Biochemist: The site on this NifU family protein from Erysipelotrichaceae is largely helical, with greasy side chains lying among charged ones. How does a nanobody cover such a surface without stripping water from charges it cannot pair?

The target sequence is: MNEKKVEKVLDKIRPYIQRDGGDVTLDHLQDDIAYVRFHGACVGCMSLDATFYGGIRDLLLEELPQLRDVRIISDNMY

The starting nanobody is: QVQLQESGGGLVQAGGSLRLSCAASGNIVKDNAVGWYRQAPGKEREFVASIFGFGARNYADSVKGRFTISRDNAKNTVYLQMNSLKPEDTAVYYCAVALRISLYSSGSLDYWGQGTQVTVSS

A model of the two together, with the target as the first chain:
């Protein structure tokens, strides 16, 4: 698994995050686990809660079946 | 202004199926998060399922494998296919739209429908 493949999938998500004034980046890739970082905050917002992050994880795993896991890092999670 | 109208509820026997629809005014379903919530008598409203503009879907653990959320962007409509219904699925089902993924908000940007009753008899 390489970072460029992960970034291509993140590009599908990034415009939606940026529309709300945030950003999403690949922090690093280790042992086929993608560590994805969200910048900015929507504390308590339905779209940026555990449901949202679970959906992101599931989308990345579906698009990139070579990944073992996706772990979400949020600077302003709640 | 966003207006949401749920439909497709009714009375069904346990093990049966229903498909709920959430029709939105305007062309807002393709770009936004849409969710289904439910509220049984005497209980708090709870999350059921959601679909985001970029395509990710999520489900409450209690409905995984039985319910499927989908959308039809041409009809500006989101669907909830409910299979293998149980009496505990009895509730008023609401759809809601999040118009933005806000980083900071002092208020809600979500819009809610009026709800549709689903009753599952044993």
């Amino acid at each position: 698994m390489n970072e460029k493949k992960v970034e291509k999938v993140l590009d599908k998500i990034r415009p939606y995050i940026q529309r709300d004034g945030g950003d999403v980046t690949l922090d690093h890739l280790q042992d086929d686990i993608a560590y994805v970082r969200f910048h900015g905050a929507c504390v308590g917002c339905m779209s940026l809660d555990a449901t949202f992050y679970g959906g992101i994880r599931d989308l990345l795993l579906e698009e990139l079946p070579q990944l073992r896991d996706v772990r979400i890092i949020s600077d302003n999670m709640y | 202004q966003v207006q949401l109208q749920e439909s497709g509820g009714g009375l069904v026997q346990a093990g049966g199926s229903l498909r709920l629809s959430c029709a939105a005014s305007g062309n807002i379903v393709k770009d936004n998060a849409v969710g289904w919530y439910r509220q049984a008598p005497g209980k708090e409203r709870e999350f059921v399922a959601s679909i985001f503009g970029f395509g990710a879907r999520n489900y409450a653990d209690s409905v995984k494998g039985r319910f499927t959320i989908s959308r039809d962007n041409a009809k500006n409509t989101v669907y909830l296919q409910m299979n293998s219904l149980k009496p505990e699925d009895t509730a008023v089902y609401y759809c809601a739209v999040a118009l933005r993924i806000s980083l900071y908000s002092s208020g809600s940007l979500d819009y809610w429908g009026q709800g549709t009753q689903v009753t599952v008899s044993s």

Structural biologist: That depends on where each side chain lands. All the structures and binding changes here come from computation, not measurement. Numbering runs sequentially along each chain rather than by an antibody scheme, and every edit is in the nanobody.

Biochemist: The first round tries serine in place of Ile101, isoleucine in place of Leu103 and glutamate in place of Asp110, all in CDR3. What do the original residues touch?

Structural biologist: The starting design has no reliable placement on the target, so its contacts are unknown. With these edits, predicted affinity is lower, and the placement remains uncertain.

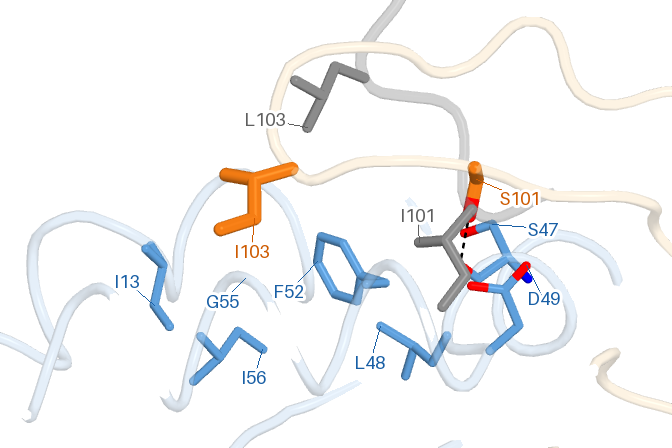
Serine in place of Ile101 and isoleucine in place of Leu103, with old side chains gray, new ones orange, and target residues including Leu48, Asp49 and Phe52 blue. Dashes in these pictures mark polar contacts in a single prediction; the discussion ignores those that don't recur across predictions.

Biochemist: What about histidine in place of Asn32 in CDR1, with isoleucine in place of Phe52 in CDR2?

Structural biologist: The pair is predicted to diminish binding. One loop gains a ring and the other loses one, but no dependable structure shows which matters.

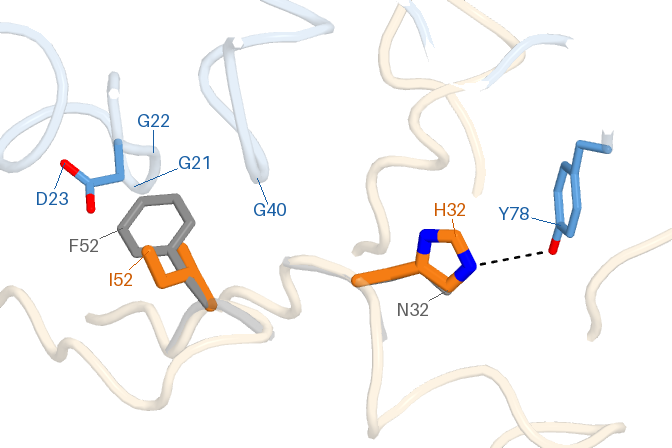
Isoleucine in place of Phe52 and histidine in place of Asn32, with target Gly21, Asp23 and Tyr78.

Biochemist: And phenylalanine in place of Ile101, with leucine in place of Ser102?

Structural biologist: That is predicted to be damaging. A greasier CDR3 is not enough here to settle the nanobody on a site.

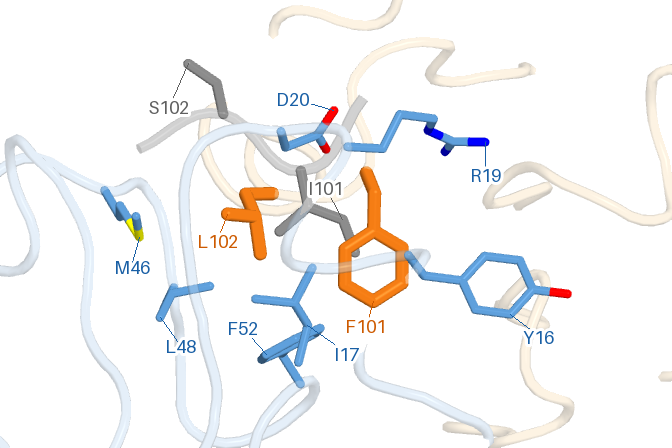
Phenylalanine in place of Ile101 and leucine in place of Ser102, with target Tyr16, Asp20 and Phe52.

Biochemist: In CDR2, how do aspartate in place of Ser50 and valine in place of Ala56 fare?

Structural biologist: Predicted affinity is lower. Two small residues give way to a charge and a branched side chain, and I cannot separate their effects.

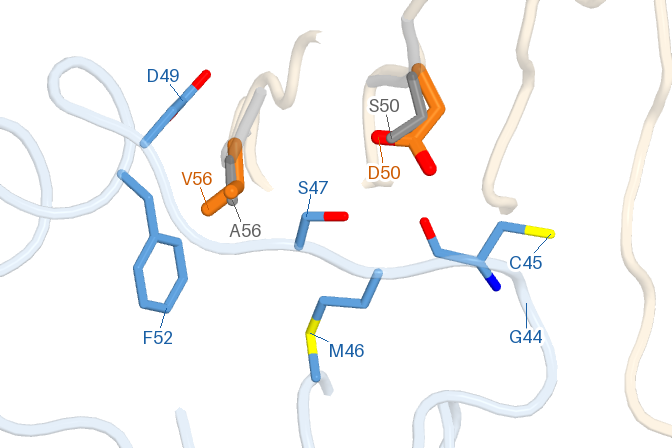
Valine in place of Ala56 and aspartate in place of Ser50, with target Met46, Asp49 and Phe52.

Biochemist: Suppose CDR3 takes glycine in place of Arg100, glutamate in place of Ile101 and phenylalanine in place of Leu103.

Structural biologist: Together they are predicted to diminish binding. The loop becomes more negative, though there are no trustworthy contacts linking that to the result.

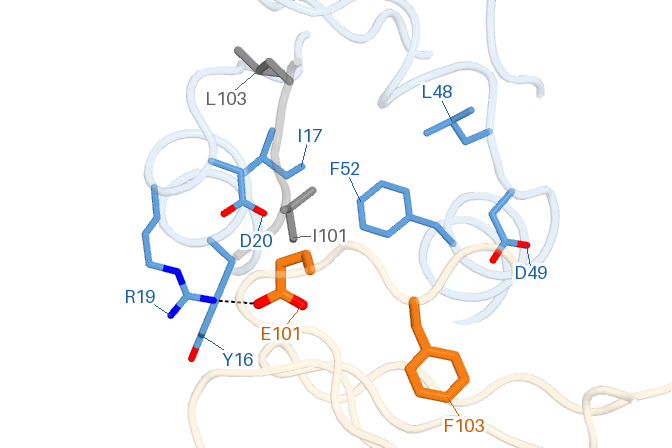
Glutamate in place of Ile101 and phenylalanine in place of Leu103, with target Arg19, Asp20 and Phe52.

Biochemist: What follows from methionine in place of Phe54 and leucine in place of Asn58, both in CDR2?

Structural biologist: This round is predicted to be damaging. It removes an aromatic ring and a polar amide, and the binding geometry stays unresolved.

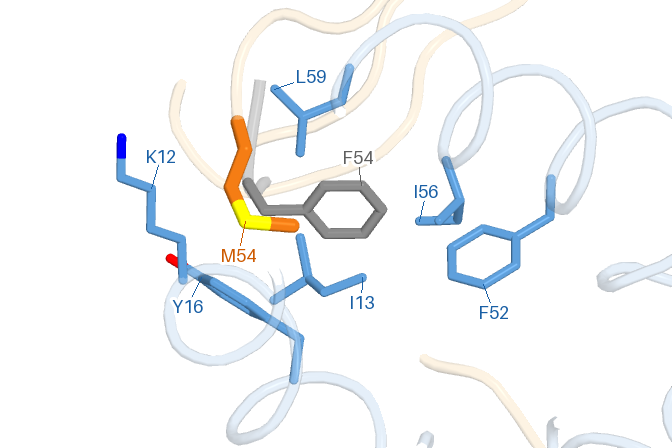
Methionine in place of Phe54, with target Ile13, Tyr16, Ile56 and Leu59.

Biochemist: How about tyrosine in place of Phe52 and valine in place of Leu103?

Structural biologist: Predicted affinity is lower than for the start. Both edits are chemically modest, adding a hydroxyl and shortening a side chain, and no reliable contacts explain the loss.

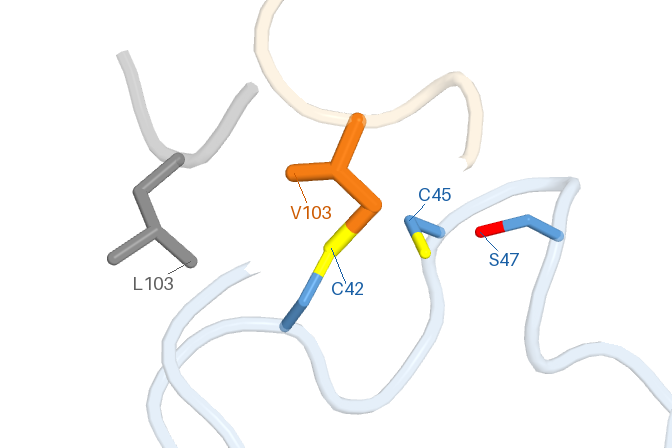
Valine in place of Leu103, with target Cys42, Cys45 and Ser47.

Biochemist: Next come methionine in place of Phe52, isoleucine in place of Phe54 and leucine in place of Ile101.

Structural biologist: The set is predicted to diminish binding. All three positions stay hydrophobic, so shape or aromatic character may matter, but that is an inference without a firm structure.

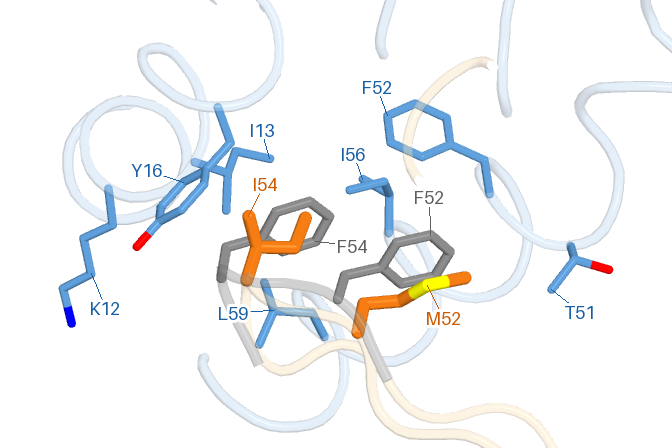
Isoleucine in place of Phe54 and methionine in place of Phe52, with target Tyr16, Thr51 and Leu59.

Biochemist: What of valine in place of Lys30 and tyrosine in place of Ala33 in CDR1, plus methionine in place of Leu103?

Structural biologist: They are predicted to be damaging, and the nanobody still finds no convincing orientation.

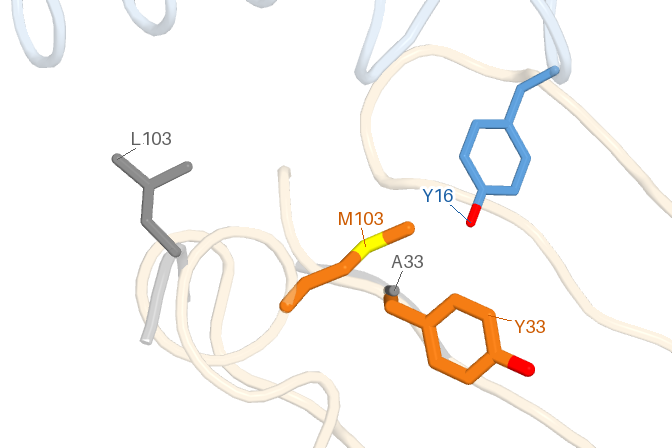
Methionine in place of Leu103 and tyrosine in place of Ala33, with target Tyr16.

Biochemist: And valine in place of Phe54, glutamine in place of Ile101 and threonine in place of Leu103?

Structural biologist: Predicted affinity is lower, so the start remains the best design so far. Each edit sheds nonpolar surface, although I cannot say whether that surface meets the target.

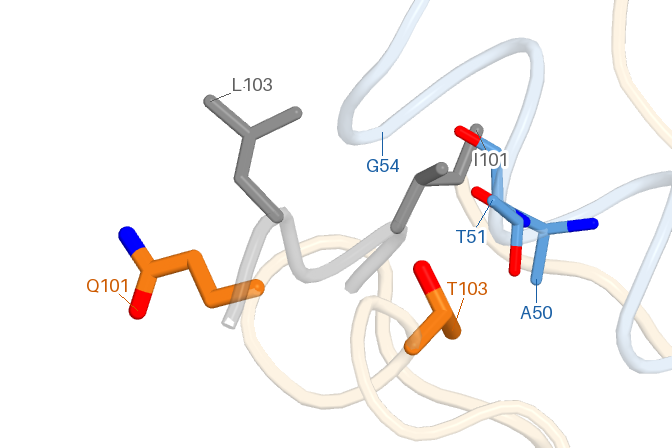
Glutamine in place of Ile101 and threonine in place of Leu103, with target Ala50, Thr51 and Gly54.

Biochemist: How do leucine in place of Asn32, glycine in place of Leu103 and threonine in place of Ser105 fare?

Structural biologist: They are predicted to boost binding, and all three carry forward. The nanobody now has a credible placement, with Leu32 against target Tyr16 and Thr105 against target Ser47, Leu48 and Asp49. Gly103 makes no consistent contact. Leucine may supply useful nonpolar surface, while glycine may let CDR3 bend in ways the other residues tried there cannot. No single edit can take the credit.

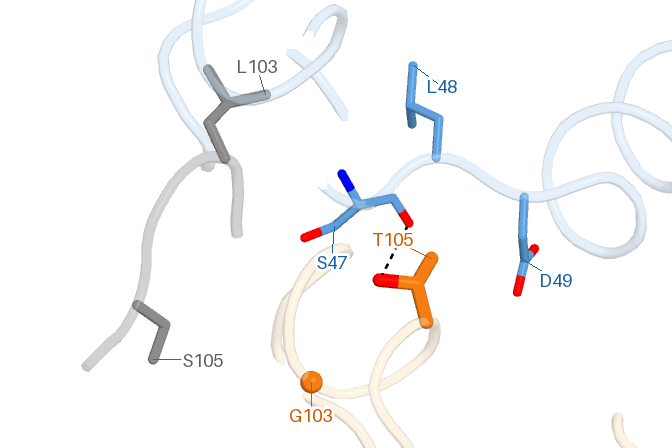
Threonine in place of Ser105 and glycine in place of Leu103, with target Ser47, Leu48 and Asp49.

Biochemist: On that design, CDR3 takes leucine in place of Ser102, phenylalanine in place of Tyr104 and serine in place of Thr105. What changes?

Structural biologist: Beforehand, Ser102 grazes target Asp20, Tyr104 rests on target Phe52, and Thr105 lies along target Ser47 to Asp49. The modelled interface deteriorates. Leu102 meets target Ile17, Asp20 and Leu48, with a backbone hydrogen bond to Asp20. However, Phe104 only brushes target Ser47, Ser105 has no stable partner, and the nanobody's Ile101 loses its packing against target Phe52. Those losses probably outweigh the new contacts.

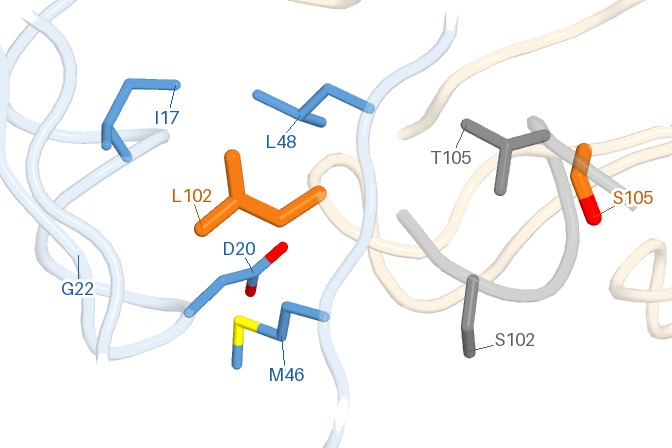
Leucine in place of Ser102 and serine in place of Thr105, with target Ile17, Asp20 and Leu48.

Biochemist: What about lysine in place of Arg57 and tyrosine in place of Asn58 in CDR2, with leucine in place of Ser102?

Structural biologist: In the best design so far, Arg57 lightly touches target Asp58, Asn58 sits against target Thr51, and Ser102 skims target Asp20. Predicted affinity is far lower, and the defined placement disappears. Leu102 features in two unfavorable rounds, which makes it a suspect, but neither isolates it.

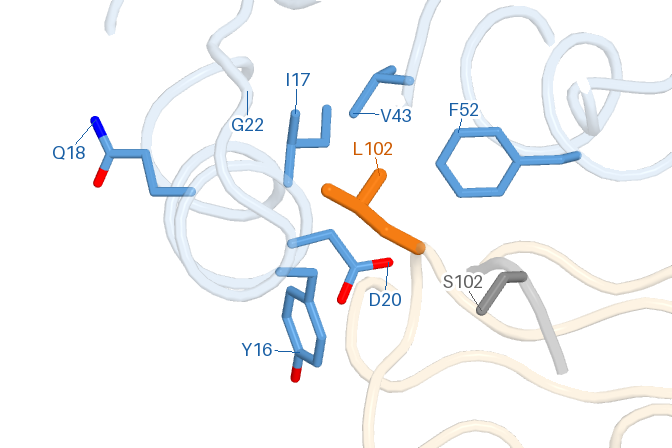
Leucine in place of Ser102, overlaid on the earlier design's pose, with target Tyr16, Ile17 and Asp20.

Biochemist: And phenylalanine in place of Asp31 in CDR1, with glycine in place of Ala56 in CDR2?

Structural biologist: Asp31 just reaches target Tyr16 and Arg19, while Ala56 presses against target Gly55. The modelled interface improves greatly, and both edits stay. The new residues make only glancing contacts: Phe31 with the same two partners, and Gly56 with target Gly55, Asp58 and Leu59.

The gains appear nearby. The nanobody's Phe54 now packs against target Gly55, and its Arg57 forms a backbone hydrogen bond and a salt bridge with target Asp58. Removing alanine's methyl group may let CDR2 settle closer to the helix, though losing the charge at position 31 could also contribute.

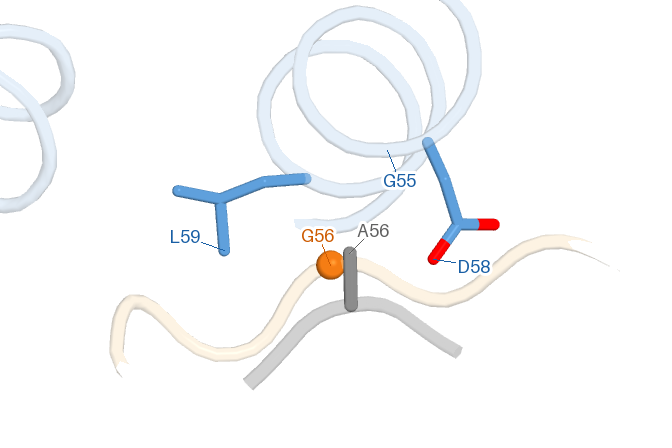
Glycine in place of Ala56, with target Gly55, Asp58 and Leu59.

Biochemist: The next round has lysine in place of Arg57 and tyrosine in place of Asn58, with alanine in place of Ser106 in CDR3. What happens?

Structural biologist: Going in, Arg57 pairs with target Asp58 and Glu62. Asn58 lies against target Thr51 and Gly54 and hydrogen-bonds to the Thr51 backbone, while Ser106 has no regular partner. The combination is predicted to be advantageous and becomes the best design so far.

Lys57 keeps the backbone hydrogen bond to target Asp58 but forms a salt bridge only with Glu62. Tyr58 keeps the packing without the hydrogen bond, and Ala106 remains unengaged. Elsewhere, the nanobody's Phe52 gains packing against target Thr51, its Leu99 gains a backbone hydrogen bond to target Arg19, and its Thr105 no longer rests on target Asp49. A small resettling of the loops may explain the net gain. The same CDR2 edits fare badly alongside Leu102, which adds to the suspicion of that leucine, although the parent designs also differ.

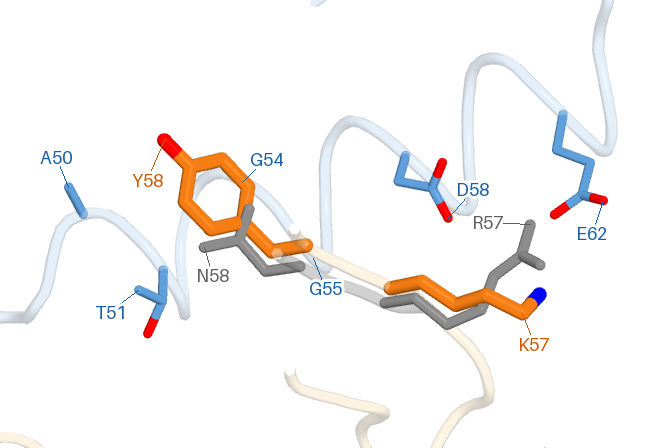
Lysine in place of Arg57 and tyrosine in place of Asn58, with target Thr51, Gly54, Asp58 and Glu62.

Biochemist: What comes of tryptophan in place of Gly53, threonine in place of Tyr58 and asparagine in place of Arg100?

Structural biologist: In CDR2, Gly53 makes a backbone hydrogen bond to target Tyr16, and Tyr58 covers target Thr51 and Gly54. In CDR3, Arg100 forms a salt bridge with target Asp20. The edits are predicted to diminish binding sharply, and no dependable placement survives. Tryptophan may not fit where glycine approaches so closely, and neutral asparagine cannot replace the charge pair. Threonine also offers less packing surface, so the blame may be shared.

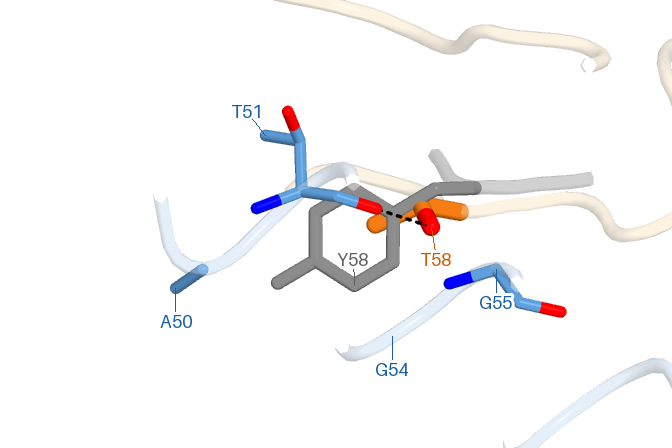
Threonine in place of Tyr58, with target Ala50, Thr51, Gly54 and Gly55.

Biochemist: Within CDR2, what about leucine in place of Phe52, lysine in place of Phe54 and phenylalanine in place of Gly55?

Structural biologist: The nanobody's Phe52 lies on target Thr51, Phe52 and Gly55. Its Phe54 nestles among target Ile13, Tyr16, Phe52, Gly55, Ile56 and Leu59, and its Gly55 grazes that same leucine. This round is predicted to be severely damaging, leaving the new contacts undefined. Putting a charge into that hydrophobic patch is a plausible cause, but losing the ring at nanobody position 52 or crowding position 55 could also hurt.

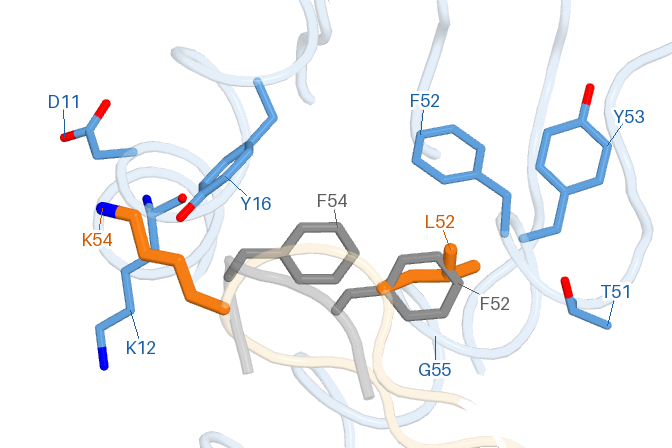
Lysine in place of Phe54 and leucine in place of Phe52, overlaid on the earlier design's pose, with target Lys12, Tyr16 and Phe52.

Biochemist: And serine in place of Gly56, phenylalanine in place of Ile101 and phenylalanine in place of Tyr104?

Structural biologist: Gly56 skims target Gly55, Asp58 and Leu59. Ile101 fits against target Ile17 and Phe52, with a backbone hydrogen bond to Asp20. Tyr104 rests on target Asp49 and Phe52 and hydrogen-bonds to Thr51. The modelled interface deteriorates drastically, and the nanobody cannot be placed reliably. Phe104 lacks tyrosine's hydrogen-bonding hydroxyl, while extra bulk at positions 56 and 101 may disturb a close fit. These edits are dropped.

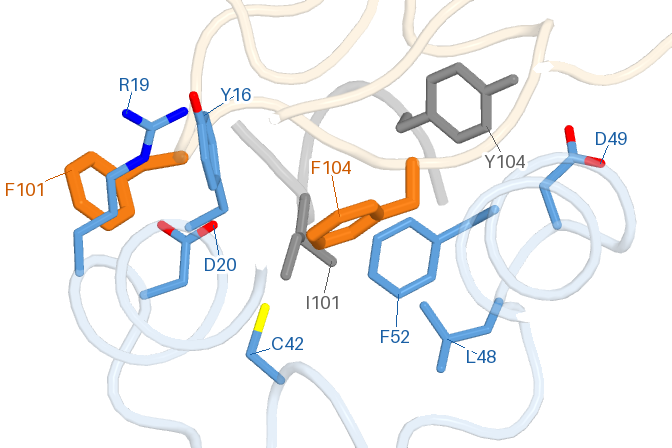
Phenylalanine in place of both Ile101 and Tyr104, overlaid on the earlier design's pose, with target Asp20, Asp49 and Phe52.

Biochemist: Which design is best overall?

Structural biologist: The one from round fifteen, whose predicted affinity is far higher than the start's. It carries Phe31, Leu32, Gly56, Lys57, Tyr58, Gly103, Thr105 and Ala106, and its interface is modelled with confidence.

Its sequence is: QVQLQESGGGLVQAGGSLRLSCAASGNIVKFLAVGWYRQAPGKEREFVASIFGFGGKYYADSVKGRFTISRDNAKNTVYLQMNSLKPEDTAVYYCAVALRISGYTAGSLDYWGQGTQVTVSS

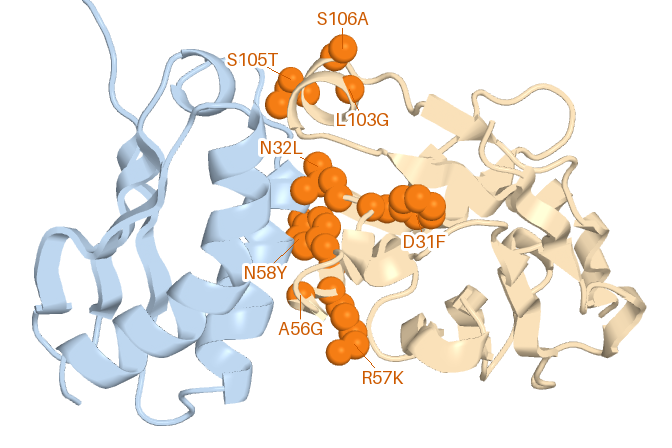
The whole final complex, with the target pale blue, the nanobody pale orange, and side chains that differ from the start as orange spheres.

Biochemist: So what does this target want from a binder?

Structural biologist: The predictions favor a hydrophobic center built around target Phe52, which the nanobody's Leu32, Phe52, Phe54, Ile101 and Tyr104 all touch. On the nanobody, that means aliphatic side chains at 32 and 101, aromatic rings at 52 and 54, and a ring that can hydrogen-bond at 104. Its Tyr58 and framework Phe47 add packing against target Thr51.

Around that center, they favor positive side chains facing acids: Arg100 with target Asp20, and Lys57 with target Glu62. Backbone hydrogen bonds also join nanobody Val29 and Gly53 to target Tyr16, and nanobody Lys30 and Leu99 to target Arg19. Glycines at nanobody positions 53, 56 and 103 probably help the loops fit.

Because every edit comes with others, the warnings are inferences. The predictions favor a binder that avoids added bulk at those glycines, a charge at 54 and leucine at 102, and that gives up neither the positive charge at 100 nor the hydroxyl at 104.